Fitting a helical minibinder to TnpV

This site on the bacterial TnpV protein poses a mixed chemical problem. Positively charged lysines and an arginine lie beside tyrosine, methionines and small residues on a helical surface, while nearby loops present both nonpolar side chains and polar backbone. A binder has to cover this surface and compensate for the water it displaces from polar groups.

The target sequence is: MMELAYTMQGDYLIPDLVLPEEEMHIGKYGMLRKAYLKNHRKGTYASLMMSGKLNGHLKEIDRISKERIEMITAKLLEYNPAPGKTIDPMGWAGHMNNLRHSAEESVLTELVYN

The starting binder, with 65 residues and two helices, is: MTEDEILERFEEAEALYFKGSEEYVRSGKATPEELAEIRANGAEMNKFGNMLIEIDAEEEEAENQ

Modelled complex:
């Protein structure tokens, strides 16, 4: 969980609140999780907001999702080798995108949309 | 009220509550009127938030019957 940043202003510390940059703050999977909670788990959403834990939860979901996507993609690549990047750069790019997409679908189901 | 309307009211109250609270923390001061507004918005936030929590609990209870 990331704590609020503070800026010194005179003799006071002031929380650094930057609302328009929400996606940059909680990431892609955090934003997807937030939308899911608002649409399908409104009580959980409200509880997290009232306890001050929503942003921490969303950041954690984003961090874990990205880590797991990379881990699953690497494992899928181990069993499904790509064409050589120098020899066939378009084939390599397409193969890597397909593996990442498969990993992402798994992570969305298990962590983001539950 | 629908769940979406309750959610909208919850979000409006939450935003006003934290805006007032952040301004109070930043300045170190609030008039009695400003404090009353913060409390009223907090009460509204709790009211609508608890309604959403209760609706989820009722839906889970119905699904388990």
């Amino acid at each position: 969980m990331m704590e609020l940043a503070y800026t010194m202003q005179g003799d006071y510390l002031i929380p650094d609140l930057v609302l328009p940059e929400e996606e940059m703050h909680i990431g892609k999977y955090g934003m997807l999780r937030k939308a899911y909670l608002k649409n399908h788990r409104k009580g959980t959403y409200a509880s997290l907001m009232m306890s001050g834990k929503l942003n921490g939860h969303l950041k954690e979901i984003d961090r874990i999702s990205k880590e797991r996507i990379e881990m699953i993609t690497a494992k899928l690549l181990e069993y499904n080798p790509a064409p050589g990047k120098t020899i066939d750069p378009m084939g390599w790019a397409g193969h890597m995108n397909n593996l990442r997409h498969s990993a992402e679908e798994s992570v969305l189901t298990e962590l983001v949309y539950n | 009220m629908t769940e979406d309307e309750i959610l909208e009211r919850f979000e409006e109250a939450e935003a006003l509550y934290f805006k007032g609270s952040e301004e109070y923390v930043r300045s170190g001061k609030a008039t009695p009127e400003e404090l009353a507004e913060i409390r009223a918005n907090g009460a509204e936030m709790n009211k609508f938030g608890n309604m959403l929590i209760e609706i989820d609990a009722e839906e889970e209870e119905a699904e388990n019957q």

All structures and binding effects described here are computed predictions, not experimental measurements. Each candidate is made from the current lead, initially the starting binder, and its replacements carry forward only if it becomes the lead.

The first candidate is L7→F in helix 1, where the leucine rests against target K38, K42 and Y45. The replacement is predicted to make the binder bind better, and this candidate becomes the current lead. F7 keeps the same partners, but the binder repositions, bringing its F10, F18 and S21 against target Y45, P20 and L17, respectively, while its E11 loses Y45. The broader ring probably suits the tyrosine and the hydrocarbon stems of the lysines.

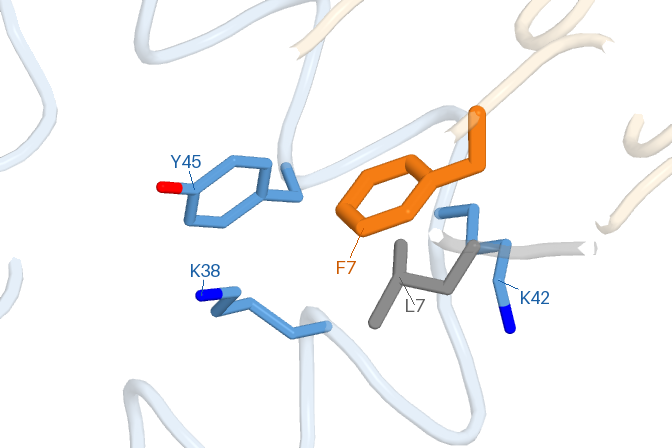
Binder L7→F is shown with the old side chain in gray, the new one in orange, and target K38, K42 and Y45 in blue. Dashes in these pictures mark polar contacts in a single prediction; a bond that most other predictions lack is treated as absent in the text.

P32→A, in helix 2, replaces a proline that touches target Y12. Adding it should leave binding about the same. The alanine finds no lasting partner, and binder R39 loses its hydrogen bond to the backbone of target L13, suggesting that neither contact is essential.

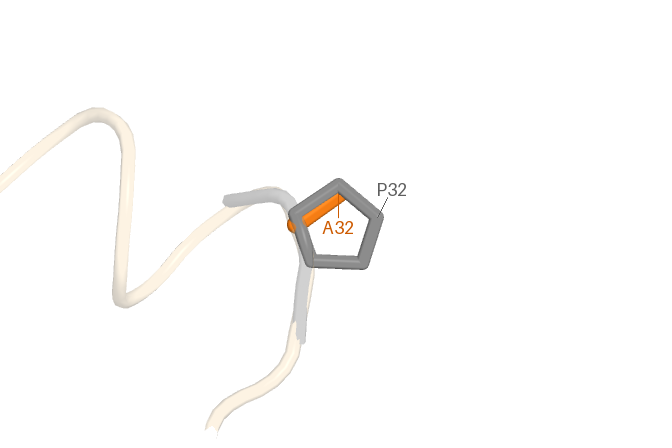
Binder P32→A is shown with the old binder superimposed on the new pose.

L52→F changes a helix 2 leucine lying against target K42 and A46. This variant is predicted to lose much of its affinity. It cannot be placed reliably on the target, perhaps because a rigid ring does not fit the space that leucine occupies.

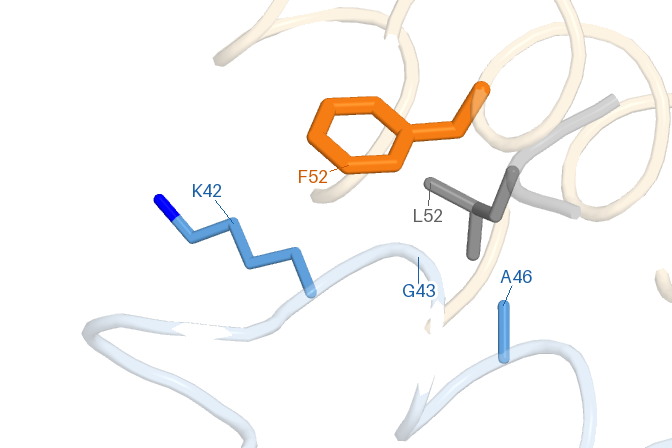
Binder L52→F is shown with target K42, G43 and A46.

L52→G removes that same side chain from target K42 and A46. In the modelled complex, this is a strongly affinity-reducing change. Glycine holds no consistent contact, and the binder moves, separating its E3 and D4 from target K42. The position seems to need some nonpolar bulk, and glycine may also loosen the helix.

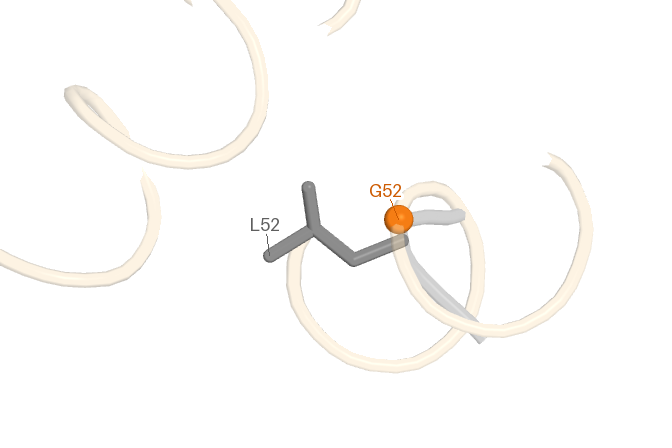
Binder L52→G is shown with the old binder overlaid on the new pose.

The next candidate combines F18→L in helix 1 with R39→Y and M45→N in helix 2. In the current lead, F18 covers target V18, L19, P20 and M49; R39 meets target I14 and the L13 backbone; and M45 touches target L4 and M50. Together, the replacements are predicted to strongly disfavor binding. No dependable bound arrangement emerges, and the loss cannot be assigned to any one of them.

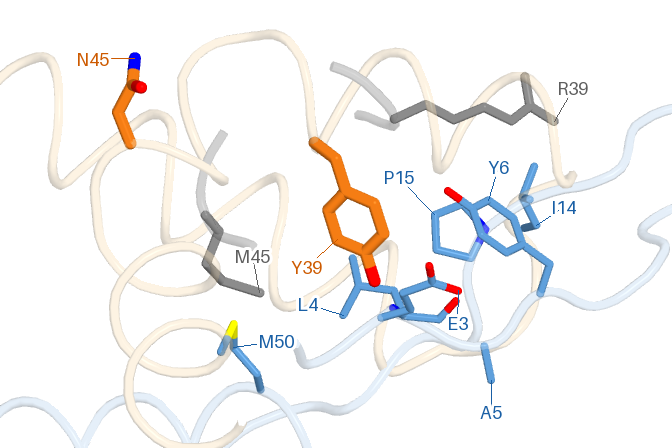
Binder R39→Y and M45→N are overlaid on the earlier pose, near target L4, I14, P15 and M50.

R39→N alone replaces the arginine that touches target I14 and hydrogen-bonds to the L13 backbone. The binder bearing it is predicted to perform like the current lead. Asparagine only grazes target Y6, L13, I14 and P15, while binder N46 gains a hydrogen bond to the backbone of target L4. Either this compensates or the arginine contributes little.

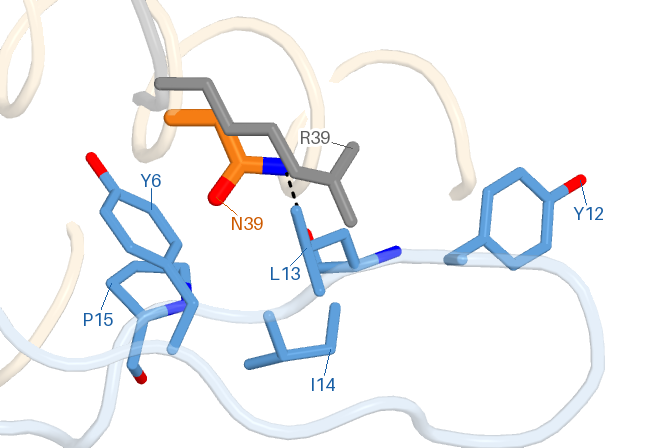
Binder R39→N is shown with target Y6, Y12, L13, I14 and P15.

D56→E lengthens a helix 2 aspartate that touches target G43 and hydrogen-bonds to its backbone. The prediction is that it makes the binder bind better, and this candidate becomes the current lead. Glutamate lies against target R41 and G43, and hydrogen-bonds to the backbone of K42, G43 and T44 and to the T44 side chain. The extra methylene apparently brings the carboxylate within reach of more donors.

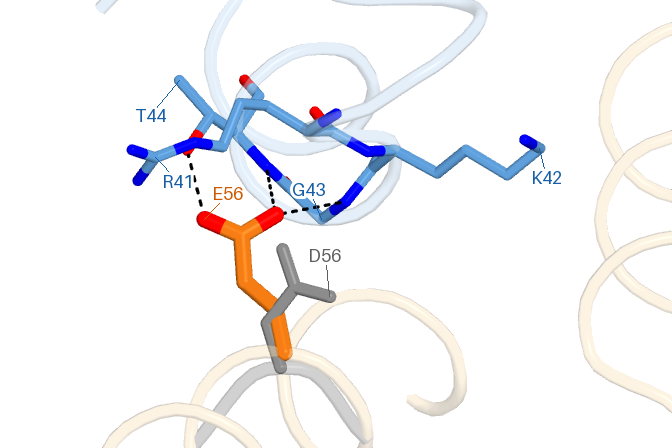
Binder D56→E is shown with target R41, K42, G43 and T44.

F7→K, F18→R and N46→D come together. Binder F7 contacts target K38, K42 and Y45; F18 contacts target V18, L19 and P20; and N46, in helix 2, brushes target M2, E3, L4 and M50. Adding these replacements should make binding far weaker. The binder has no credible placement. Exchanging aromatic rings for positive charges, one beside lysines, is a plausible cause, though the individual effects are not separated.

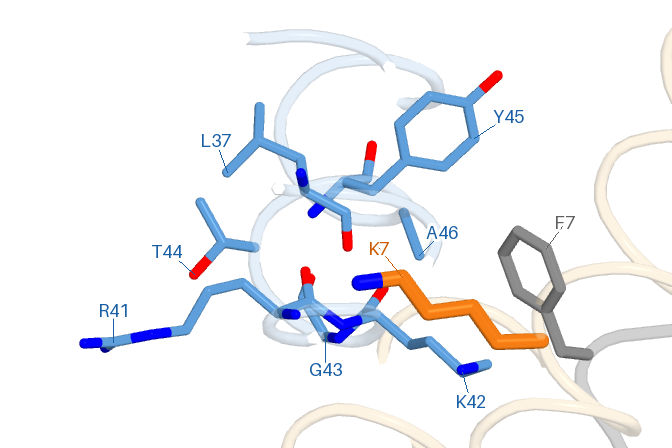
Binder F7→K is overlaid on the earlier pose, near target L37, R41, K42 and Y45.

E22→D shortens a helix 1 glutamate that leans on target L19. The variant is expected to keep its affinity. Aspartate loses that contact and the binder adjusts its position, so the contact appears dispensable.

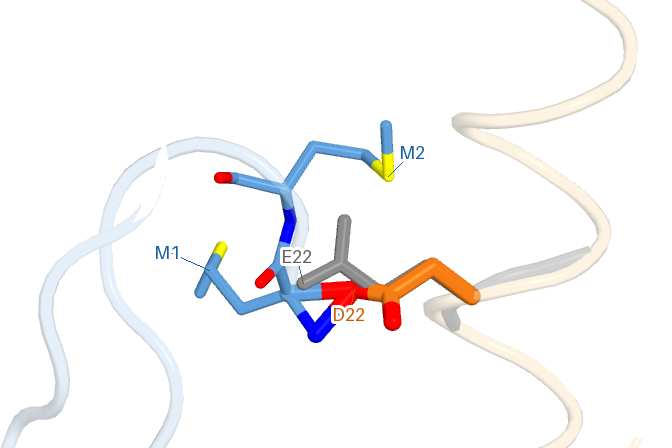
Binder E22→D is shown near target M1 and M2, with the old binder superimposed on the new pose.

L52→Y replaces the leucine beside target K42 and A46. In the computed complex, this change greatly reduces affinity. Tyrosine meets target K42 and G43, but the displaced binder loses the contacts of its E3 and D4 with target K42, and of its E56 with target R41. Taken with phenylalanine and glycine, this suggests that the position needs a side chain close to leucine in size and shape.

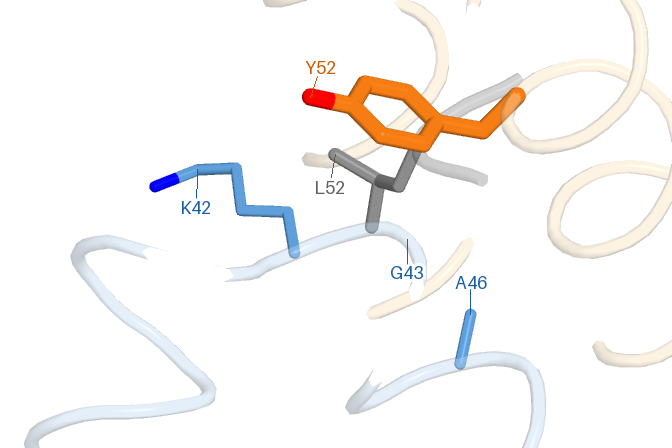
Binder L52→Y is shown with target K42, G43 and A46.

D4→Q neutralizes a helix 1 aspartate that forms a salt bridge with target K42. Its predicted influence on binding is neutral. Glutamine only skims the lysine. Salt bridges near solvent often yield little net energy, because water stabilizes the separated charges, and that may apply here.

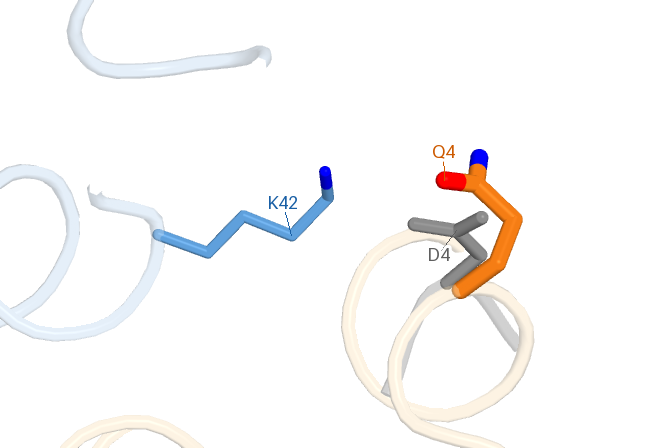
Binder D4→Q is shown with target K42.

E60→S alters a helix 2 residue with no regular partner on the target. The binder bearing it is expected to match the current lead. Serine finds no partner either, consistent with a position outside the interface.

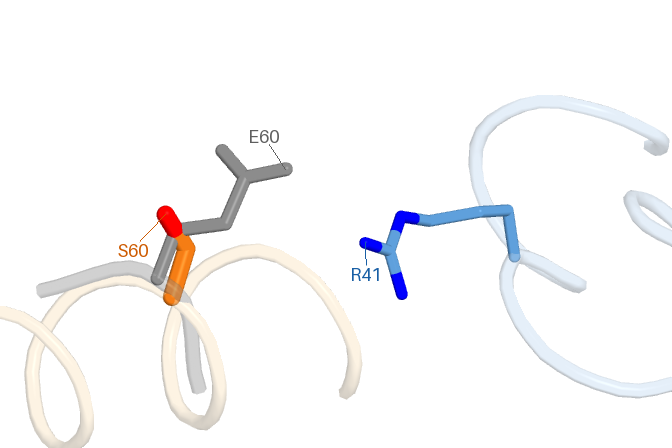
Binder E60→S is shown with target R41.

G49→I adds a branched side chain where helix 2 lightly contacts target A46 and M50. It is predicted to make the binder bind far worse. No trustworthy complex results. Glycine probably permits a close approach that isoleucine blocks, so a residue with little contact can still matter for the room it leaves.

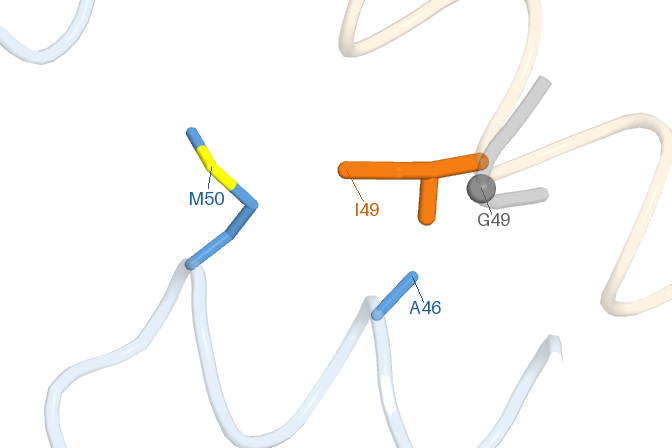
Binder G49→I is shown with target A46 and M50.

Another candidate joins E11→Q and Y17→W in helix 1 with E60→F. Binder E11 forms a salt bridge with target K38, Y17 touches target P15, and E60 has no partner. This variant is predicted to keep its affinity. As the binder resettles, W17 spreads over target Y6, L13, I14 and P15, Q11 only brushes target K38 and Y45, and F60 stays free. Gains and losses may cancel, or each may be small.

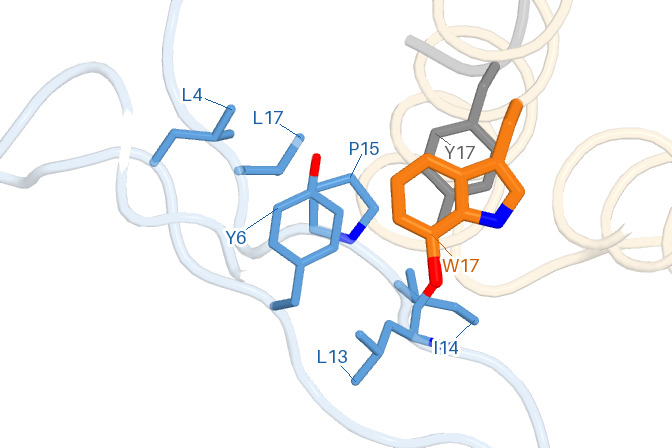
Binder Y17→W is shown with target Y6, L13, I14 and P15.

F18→L, now alone, replaces the ring covering target V18, L19 and P20. In the modelled complex, it is an affinity-neutral change. Leucine makes only glancing contact with target L17, so the ring seems unnecessary in this lead. The earlier loss involving F18→L therefore more likely reflects R39→Y, M45→N or the combination.

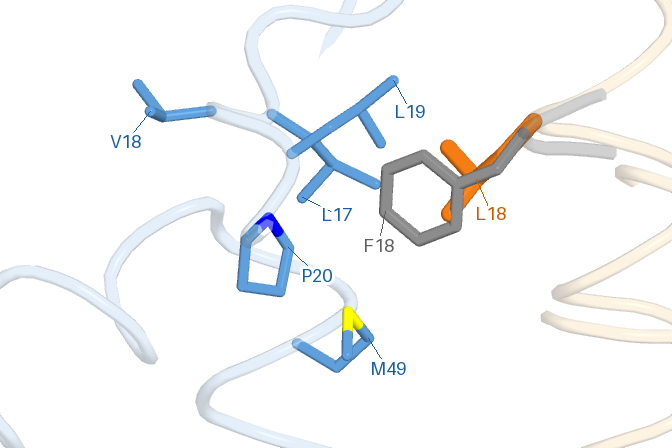
Binder F18→L is shown with target L17, V18, L19, P20 and M49.

E11→W replaces the glutamate paired with target K38. It is predicted to disfavor binding. Tryptophan scarcely reaches the lysine, although binder Y17 gains a hydrogen bond to the backbone of target P15. The candidate containing E11→Q gives up the same salt bridge without a net penalty, so a bulky ring with little to rest on may be part of the cost.

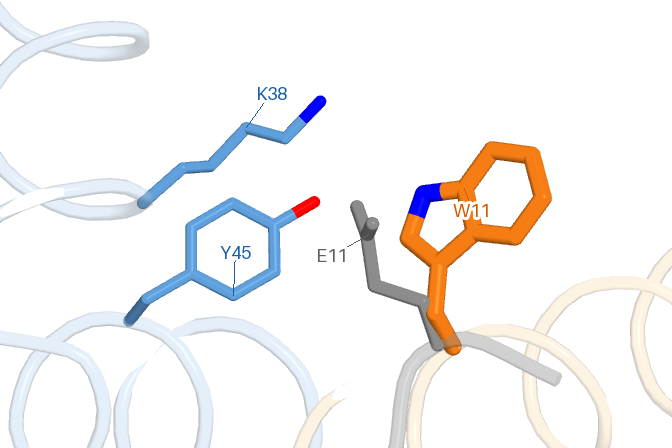
Binder E11→W is shown with target K38 and Y45.

E14→A and E22→G in helix 1 are combined with N46→R. Binder E14 touches target M49, E22 touches target L19, and N46 grazes target M2, E3, L4 and M50. The binder bearing them is predicted to outperform the current lead, and takes its place. R46 lies against target M50, while A14 and G22 lightly contact target M49 and P20, respectively. The binder moves so that its Y17 and S21 hydrogen-bond to the backbone of target V18, and its L52 leaves target A46. Smaller side chains may let the loop approach, and arginine's long stem may suit methionine, but no single replacement can be credited.

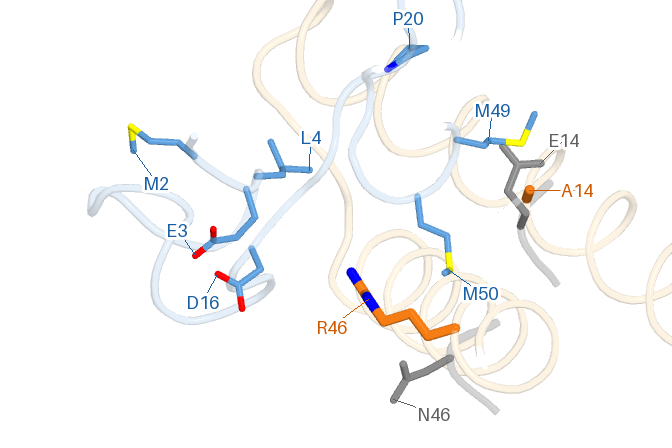
Binder N46→R and E14→A are shown with target residues including L4, P20, M49 and M50.

E56→H replaces the glutamate that now touches target R41 and hydrogen-bonds to G43 and T44. Adding it should make binding weaker. Histidine rests against target K42 and G43 without those hydrogen bonds, and binder D4 loses its salt bridge to target K42. The ring probably cannot reproduce the reach and charge of glutamate.

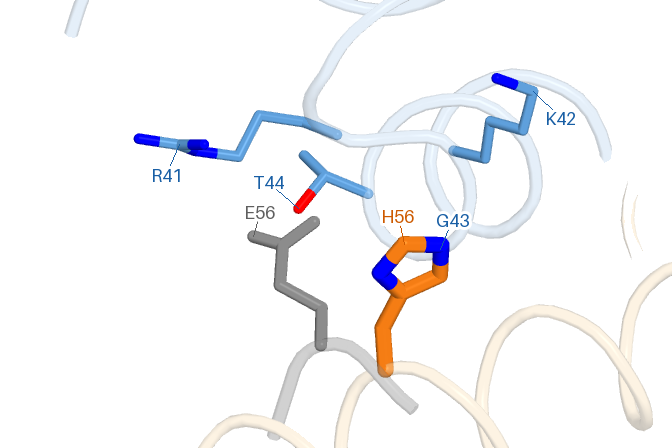
Binder E56→H is shown with target R41, K42, G43 and T44.

The best design overall carries L7→F, E14→A, E22→G, N46→R and D56→E. Its interface is modelled with confidence, and it is predicted to bind far better than the starting binder.

Its sequence is: MTEDEIFERFEEAAALYFKGSGEYVRSGKATPEELAEIRANGAEMRKFGNMLIEIEAEEEEAENQ

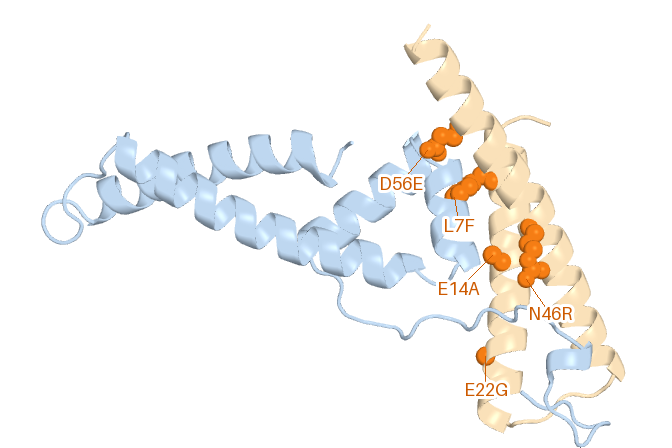
The final complex is shown with the target in pale blue, the binder in pale orange, and side chains that differ from the start as orange spheres.

The predictions favor a binder fitted closely to the target surface from K38 to M50. They favor phenylalanine at binder position 7, against the lysine stems and tyrosine, and glutamate at 56, within hydrogen-bonding reach of target G43 and T44. Size appears critical at binder positions 52 and 49, where leucine and glycine are the preferred residues among those tried. Binder F10 and I53 add nonpolar contact, although neither is varied. Small residues at binder positions 14 and 22 and arginine at 46 are favored as a set, accompanied by hydrogen bonds from binder Y17 and S21 to the target loop.

The predictions argue against aromatic rings or glycine at binder position 52, isoleucine at 49, histidine at 56 and tryptophan at 11. They also disfavor the combination that puts charges at 7, 18 and 46, and the one containing R39→Y and M45→N. Binder positions 4, 18, 22, 32, 39 and 60 each tolerate the single replacement tried there, and appear to offer the most freedom.